# Fitting a nanobody to the strands of a CesT family chaperone

How can a protein cover an oily patch without leaving the neighbouring charges unpaired? That problem is posed by a CesT family type III secretion system chaperone from Mailhella, whose site lies mostly on strands that mix aromatic and aliphatic side chains with glutamates and arginines.

Target sequence: MLEHEIEAFGRRIGLESLSFSPEGLVRLDIANIGSFYLEKAEDNGRGEILAYLSAPLPEHDTAAVRRLLALCDYRRGLPMPLAAGFFSGRGMLLTRMEEEKVTAASLENALRFLADLMHGA

Starting nanobody: QVQLVQSGGGLVQAGGSLRLSCAASVRIRRLFAMGWYRQAPGKQRELVADILVADEIKYADSGKGRFTISRDNAKNTVYLQMNRLKPEDTAVYYCHAVYFPDGFEEAWGQGTQVTVSS

Here is the predicted structure of the unmutated complex.
């Protein structure tokens, strides 16, 4: 069950009690990484989880902004779907997963995937 | 497609107040942020204020302490209350929304002129 996997994911990253808000949102502020979000959604009537990460990215750091926005070039062959944006001095990366296939491990992998891309690791 | 319709604005004396409104045509699902930008002639568009999905608010330094952003989720509307206006606040103000229907998307309002006379 999704709620069970969310709780298990929380434990994997050192949190006791992680659950969706009534609006279907989880927010985590992670030191040195950024704000990580999980959001319940639908795609053609099927449940879906959006995972996204936002982090400060000063507008004057034009090389970092260009690098971020270039991450969605399909020639890079990314292992997960990716959307990238920049607004309000924040970089934003988003991926999505089928709700039925979500596990605590896949959530941790999504966080690691987005964090590595955001911070150039 | 989400349409953002702005209202408010106009001419006001320095020290005065204005309230800008921005209404979405439909409830925005998967909304990440709504906020306000402004652009004076010959200048780059800059953030004024935004509200994120978890109610985190950010103000630009230029309006901090004078401007207040708020939203009414029942009306799909975001507001910018601008007090103690200065001639330097003269600009076109744009409503902005960031959301994720099938991918990362943005919407902008049509712009509203604010003119502050000294």
């Amino acid at each position: 069950m999704l709620e069970h996997e969310i709780e298990a994911f929380g434990r994997r990253i050192g949190l006791e009690s992680l659950s969706f808000s009534p609006e279907g949102l989880v927010r985590l502020d992670i030191a040195n990484i950024g704000s990580f979000y999980l959001e319940k959604a639908e795609d053609n009537g099927r449940g879906e989880i959006l995972a996204y990460l936002s982090a400060p990215l000063p507008e004057h750091d034009t090389a970092a902004v260009r690098r971020l926005l270039a991450l969605c070039d399909y020639r890079r062959g990314l292992p997960m779907p990716l959307a990238a944006g920049f607004f309000s001095g924040r970089g934003m990366l988003l991926t999505r997963m089928e709700e039925e296939k979500v596990t605590a491990a896949s959530l941790e992998n999504a966080l690691r995937f987005l964090a590595d891309l955001m911070h150039g690791a | 497609q989400v349409q953002l319709v702005q209202s408010g604005g106009g001419l006001v004396q320095a020290g005065g107040s204005l309230r800008l409104s921005c209404a979405a045509s439909v409830r925005i699902r998967r909304l990440f942020a709504m906020g306000w930008y402004r652009q004076a002639p010959g200048k780059q568009r800059e953030l004024v204020a935004d509200i994120l999905v978890a109610d985190e608010i950010k103000y630009a330094d230029s309006g901090k302490g004078r401007f207040t952003i708020s939203r009414d989720n029942a009306k799909n509307t975001v507001y910018l209350q601008m007090n103690r206006l200065k001639p330097e606040d003269t600009a076109v103000y744009y409503c902005h929304a960031v959301y994720f229907p099938d991918g990362f998307e943005e919407a902008w309002g049509q712009g509203t002129q604010v003119t502050v006379s000294s």

Every structure and every change in binding described here is computed rather than measured. Numbering runs sequentially along each chain, without an antibody scheme. Each candidate mutates the parent, the best binder so far, and only improvements carry forward.

## R30L, L52N and F100W

Q: Binder R30 pairs with target E48, L52 rests on target R90, and F100 covers target L50, Y52 and L94. Where is the R30L, L52N, F100W candidate predicted to land relative to the parent?

A: Below it, without a reliable pose. Losing a salt bridge may contribute, but the mutations cannot be separated.

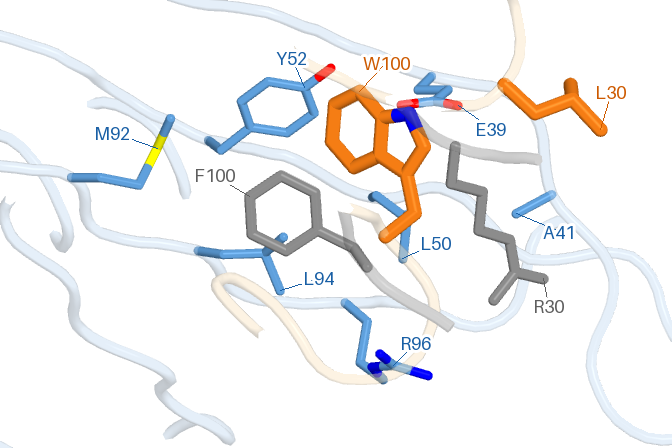
F100W and R30L are overlaid on the parent's pose near target L50, Y52 and L94, with old side chains gray, new ones orange and target residues blue. Dashes in these pictures mark polar contacts in a single prediction; the discussion ignores those that don't recur across predictions.

## V53A and F100Y

Q: Binder V53 touches target L25 and Y37, while F100 lies on the hydrophobic patch. Do V53A and F100Y improve predicted recognition?

A: No, it is essentially unaffected. A53 only grazes the target, while Y100 hydrogen-bonds to target E39. A loss and a gain may cancel.

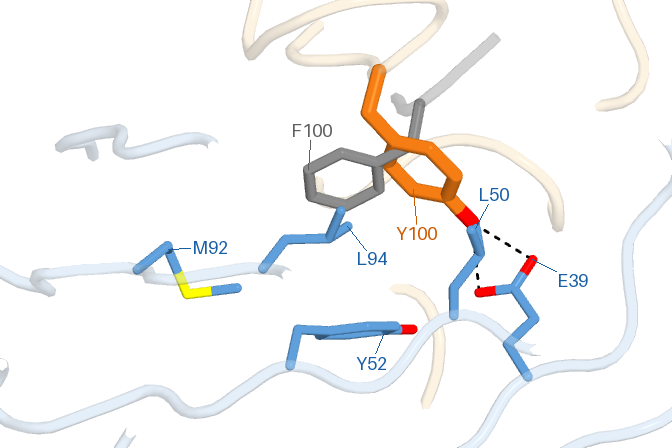
F100Y appears with target E39, L50 and L94.

## F32I

Q: In CDR1, binder F32 sits against target Y52, F87 and M92. Would F32I make modelled binding worse or better?

A: Better, and F32I carries forward. Isoleucine touches the same residues, so the contacts do not explain the gain; perhaps a smaller side chain fits more comfortably among the rings.

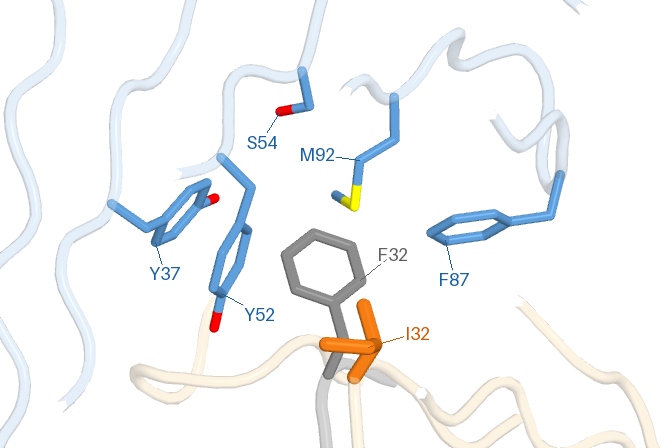
F32I appears with target Y52, F87 and M92.

## L52F, F104E and E106Y

Q: Binder L52 meets target R90, F104 covers target A83 through G85, M92 and L94, and E106 has no steady partner. Do L52F, F104E and E106Y give the target a stronger predicted partner?

A: No, a far weaker one, with no dependable pose. Placing a carboxylate on a nonpolar surface is a plausible cost.

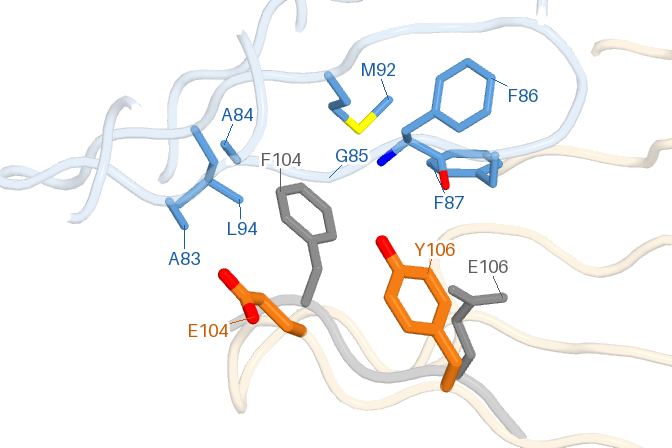
F104E and E106Y are overlaid on the parent's pose near target A83, F87 and M92.

## L52D and K58Y

Q: In CDR2, L52 leans on target R90 and K58 hydrogen-bonds to the backbone of target S88. Would L52D and K58Y be expected to raise or lower binding?

A: Lower it sharply, most likely. The pose is uncertain, but aspartate may be a poor substitute for leucine's packing, even beside an arginine.

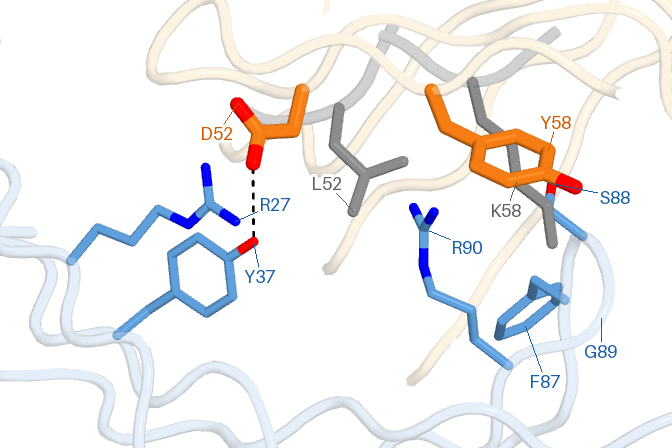
L52D and K58Y appear with target S88 and R90.

## D50S and L52V

Q: Binder D50 bonds to target S88 and pairs with target R90, which binder L52 also touches. Where do predictions place D50S with L52V?

A: Far below the parent, with no trustworthy pose. Removing the charge and shortening the packing side chain may leave target R90 poorly accommodated.

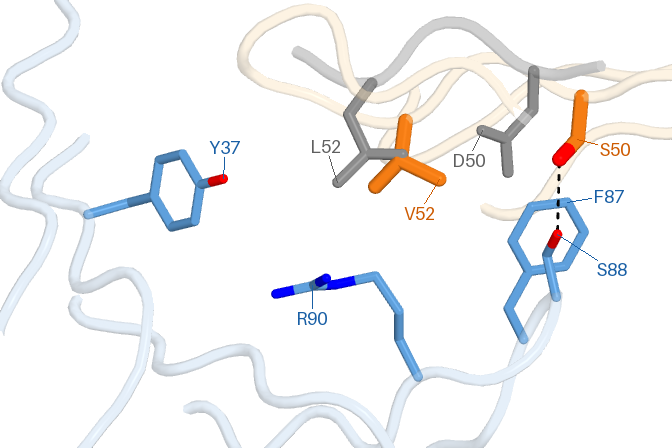
D50S and L52V appear with target F87, S88 and R90.

## K58R

Q: Binder K58 donates a hydrogen bond to the backbone of target S88. Does K58R improve computed recognition?

A: No, recognition worsens. R58 keeps that bond but lies near target R90, which trades its salt bridge with binder D50 for one with binder E56. The bulkier cation probably disturbs the local charge pairing.

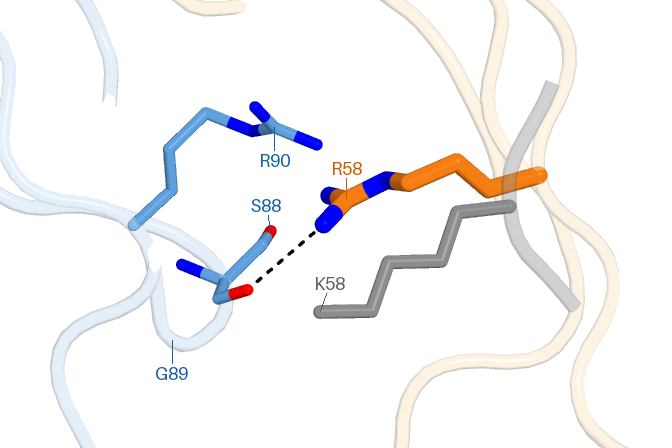
K58R appears with target S88, G89 and R90.

## D50Q, A54M and G103M

Q: Binder D50 pairs with target R90, A54 skims target L25, R27 and Y37, and G103 brushes target A83. Would D50Q, A54M and G103M make predicted binding worse or better?

A: Much worse, and no convincing pose emerges. Lost charge, added bulk or both could be responsible.

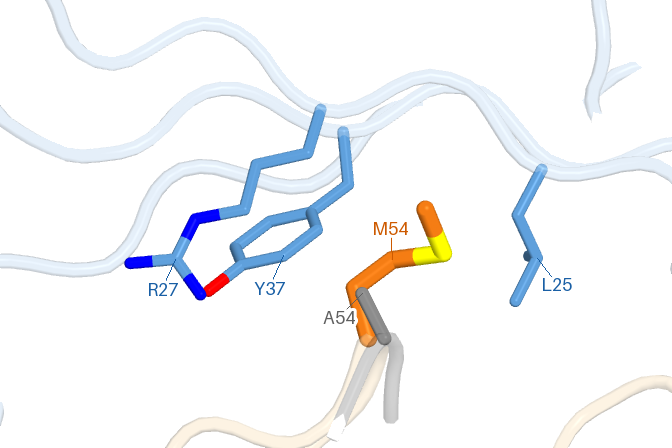
A54M appears with target L25, R27 and Y37.

## F100Y and P101R

Q: In CDR3, F100 contacts target L50, A83 and L94, while P101 has no lasting contact. Do F100Y and P101R make a stronger predicted partner?

A: Yes, and both join the parent. Y100 retains packing and hydrogen-bonds to target R96; R101 finds no steady partner. The hydroxyl may help, but F100Y brings no net gain alongside V53A earlier, so replacing proline may matter too.

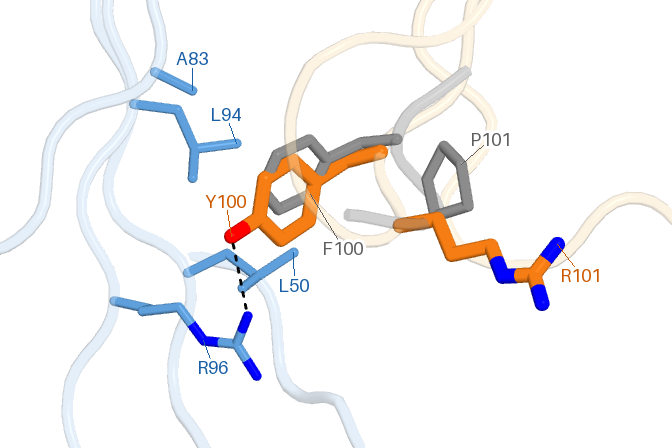
F100Y and P101R appear with target L50, L94 and R96.

## R30V and Y100Q

Q: Binder R30 engages target E48 and the E42 backbone, while Y100 bonds to target R96. Should we expect R30V and Y100Q to raise or lower binding?

A: Lower it, by a wide margin. Both replacements still touch target L50, but those polar links disappear, suggesting that the remaining packing cannot compensate.

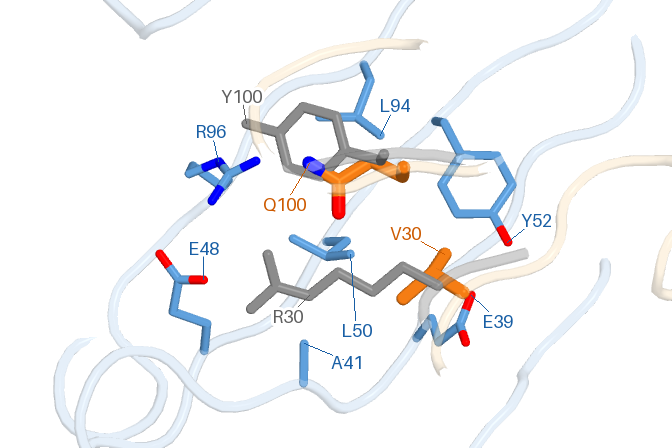
R30V and Y100Q appear with target E48, L50 and R96.

## L52F, V53A and K58N

Q: Binder L52 touches target R90, V53 meets target L25, Y37 and Y52, and K58 bonds to target S88. Where does the L52F, V53A, K58N candidate land in the predictions?

A: On par with the parent. F52 additionally reaches target Y37, F87 and M92, perhaps offsetting reduced packing at A53 and the bond lost at N58.

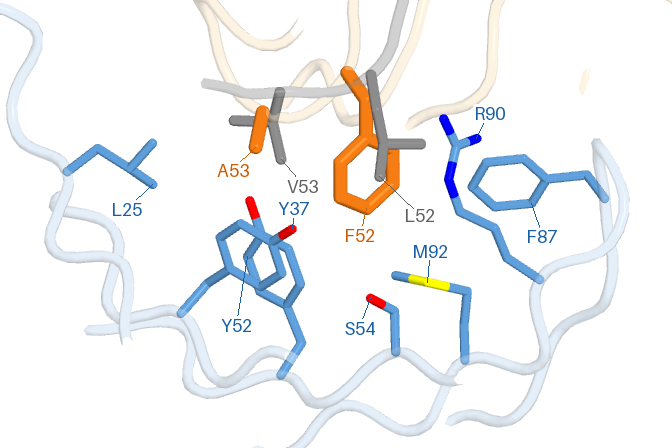
L52F and V53A appear with target Y37, F87 and R90.

## A33I, V53A and A54R

Q: Binder A33 touches target F87, V53 meets target L25, Y37 and Y52, and A54 rests on target R27. Do A33I, V53A and A54R improve modelled recognition?

A: Yes, and all three carry forward. I33 and A53 keep those partners, R54 pairs with target E39 and bonds to the target's E23 backbone, and binder D55 gains a salt bridge to target R27. Better charge matching may explain the gain, though no mutation is isolated.

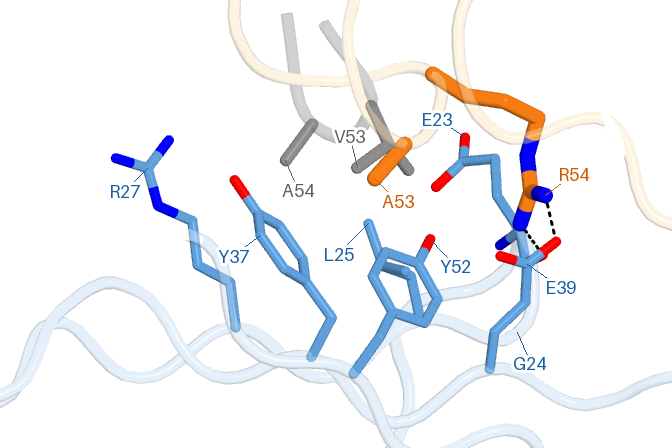
V53A and A54R appear with target E23, L25 and E39.

## R30Y, D50R and Y100D

Q: Binder R30, D50 and Y100 engage target E48, R90 and R96, respectively. Would R30Y, D50R and Y100D make computed binding worse or better?

A: Far worse. D100 forms a salt bridge with target R96, but Y30 loses the one to target E48, and R50 faces the like charge of target R90. The new pairing apparently cannot repay the losses.

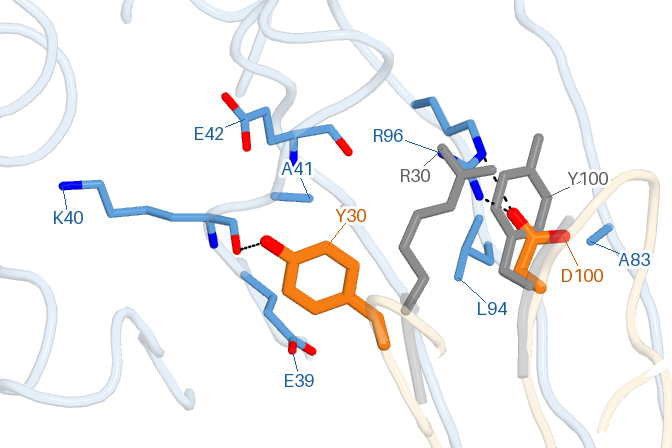
R30Y and Y100D appear with target A41, E42 and R96.

## I28L, L52F and D55T

Q: Binder I28 has no steady contact, L52 covers target Y37, R90 and M92, and D55 pairs with target R27. Do I28L, L52F and D55T yield a stronger predicted partner?

A: No, an equivalent one. L28 stays unengaged, F52 extends to target Y52 and S54, and T55 touches target E23. Added packing may balance the lost salt bridge.

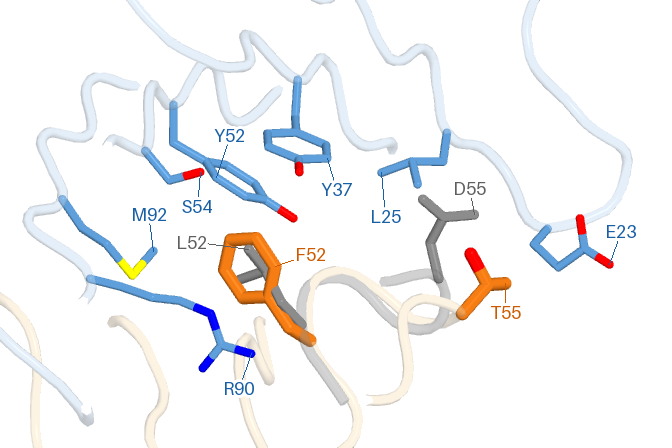
L52F and D55T appear with target E23, Y52 and R90.

## I32V, K58D and F104W

Q: Binder I32 touches target Y52, K58 bonds to target S88, and F104 covers the patch around target G85. Are I32V, K58D and F104W expected to raise or lower binding?

A: Lower it greatly. The pose shifts: V32 meets target M92, D58 disengages, and binder R30 loses target E48. W104 spreads further and bonds to the backbone of target A83, but its bulk may displace the binder.

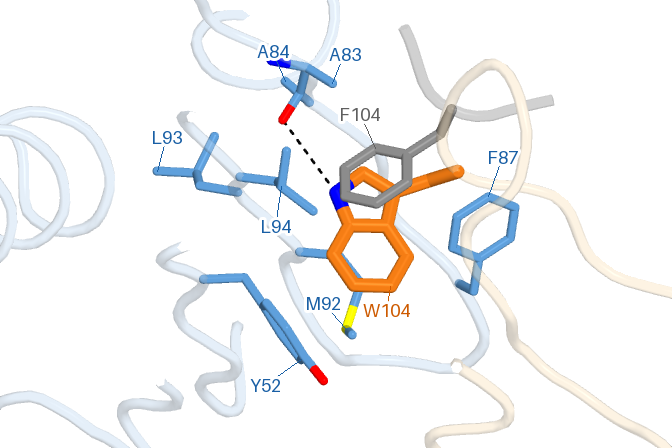
F104W appears with target A83, F87 and M92.

## I57L

Q: Binder I57, in CDR2, makes no persistent target contact. Where is I57L predicted to land?

A: Level with the parent. Binder I33 gains contact with target M92, but L57 remains unengaged, which probably explains the indifference.

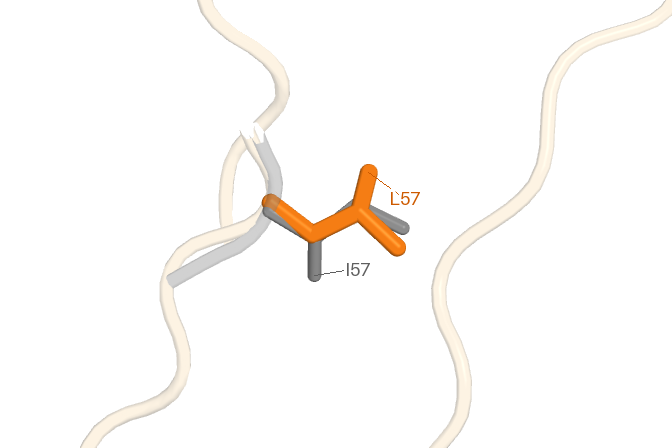
I57L appears with no target residue close enough to draw.

## R29F and F104W

Q: Binder R29 bonds to the backbone of target E42, and F104 lies over target A83 through G85. Do R29F and F104W improve predicted recognition?

A: No, it worsens greatly. F29 loses contact, W104 bonds to the backbone of target A83, and binder R30 again switches from target E48 to E39. The repetition suggests that tryptophan upsets the fit, although it is never tried alone.

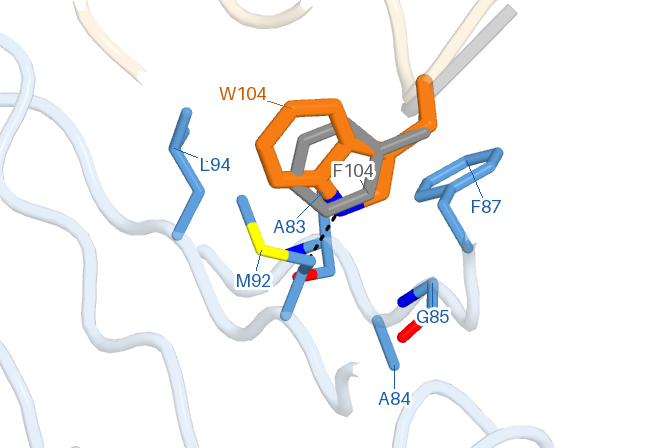
F104W appears with target A83, G85 and L94.

## L52F and I57L

Q: Binder L52 contacts target Y37, R90 and M92, while I57 has no steady partner. Would L52F with I57L make modelled binding worse or better?

A: Worse. F52 adds target S54, but binder L47, A53 and E56 lose packing against target S88, L25 and R27, respectively. Since I57L alone is neutral, the larger ring probably unsettles its neighbours, a cost that other accompanying mutations may offset.

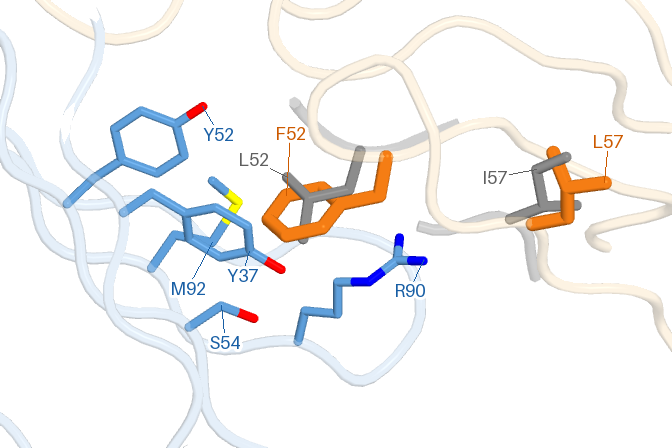
L52F and I57L appear with target Y37, S54 and R90.

## What the target asks of a binder

The best design combines F32I, A33I, V53A, A54R, F100Y and P101R, and is predicted to bind far better than the start.

Final sequence: QVQLVQSGGGLVQAGGSLRLSCAASVRIRRLIIMGWYRQAPGKQRELVADILARDEIKYADSGKGRFTISRDNAKNTVYLQMNRLKPEDTAVYYCHAVYYRDGFEEAWGQGTQVTVSS

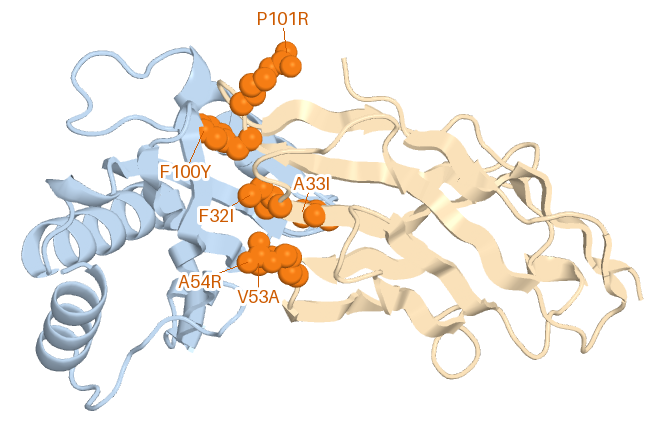
The final complex shows the target in pale blue and the binder in pale orange, with side chains changed from the start as orange spheres.

The predictions favor a hydrophobic centre of moderate bulk: binder I32 and I33 against target Y52 and F87, binder L52 against target Y37, R90 and M92, and binder F104 over target A83 through G85. At binder position 100, they favor an aromatic ring that covers target L94, with a hydroxyl that can reach target R96.

Around that centre, they favor complementary charges: binder R30 and R54 opposite target E48 and E39, binder D50 opposite target R90, and binder D55 and E56 opposite target R27. Binder K58 and framework Y37 hydrogen-bond to target S88.

They disfavor arginine at binder position 58 and show no net benefit from phenylalanine at 52. Candidates that replace binder R30, D50 or F104, or make position 52 polar, all fare worse, although each also carries other mutations. An added contact appears worthwhile only when the surrounding fit and charge pairing survive it.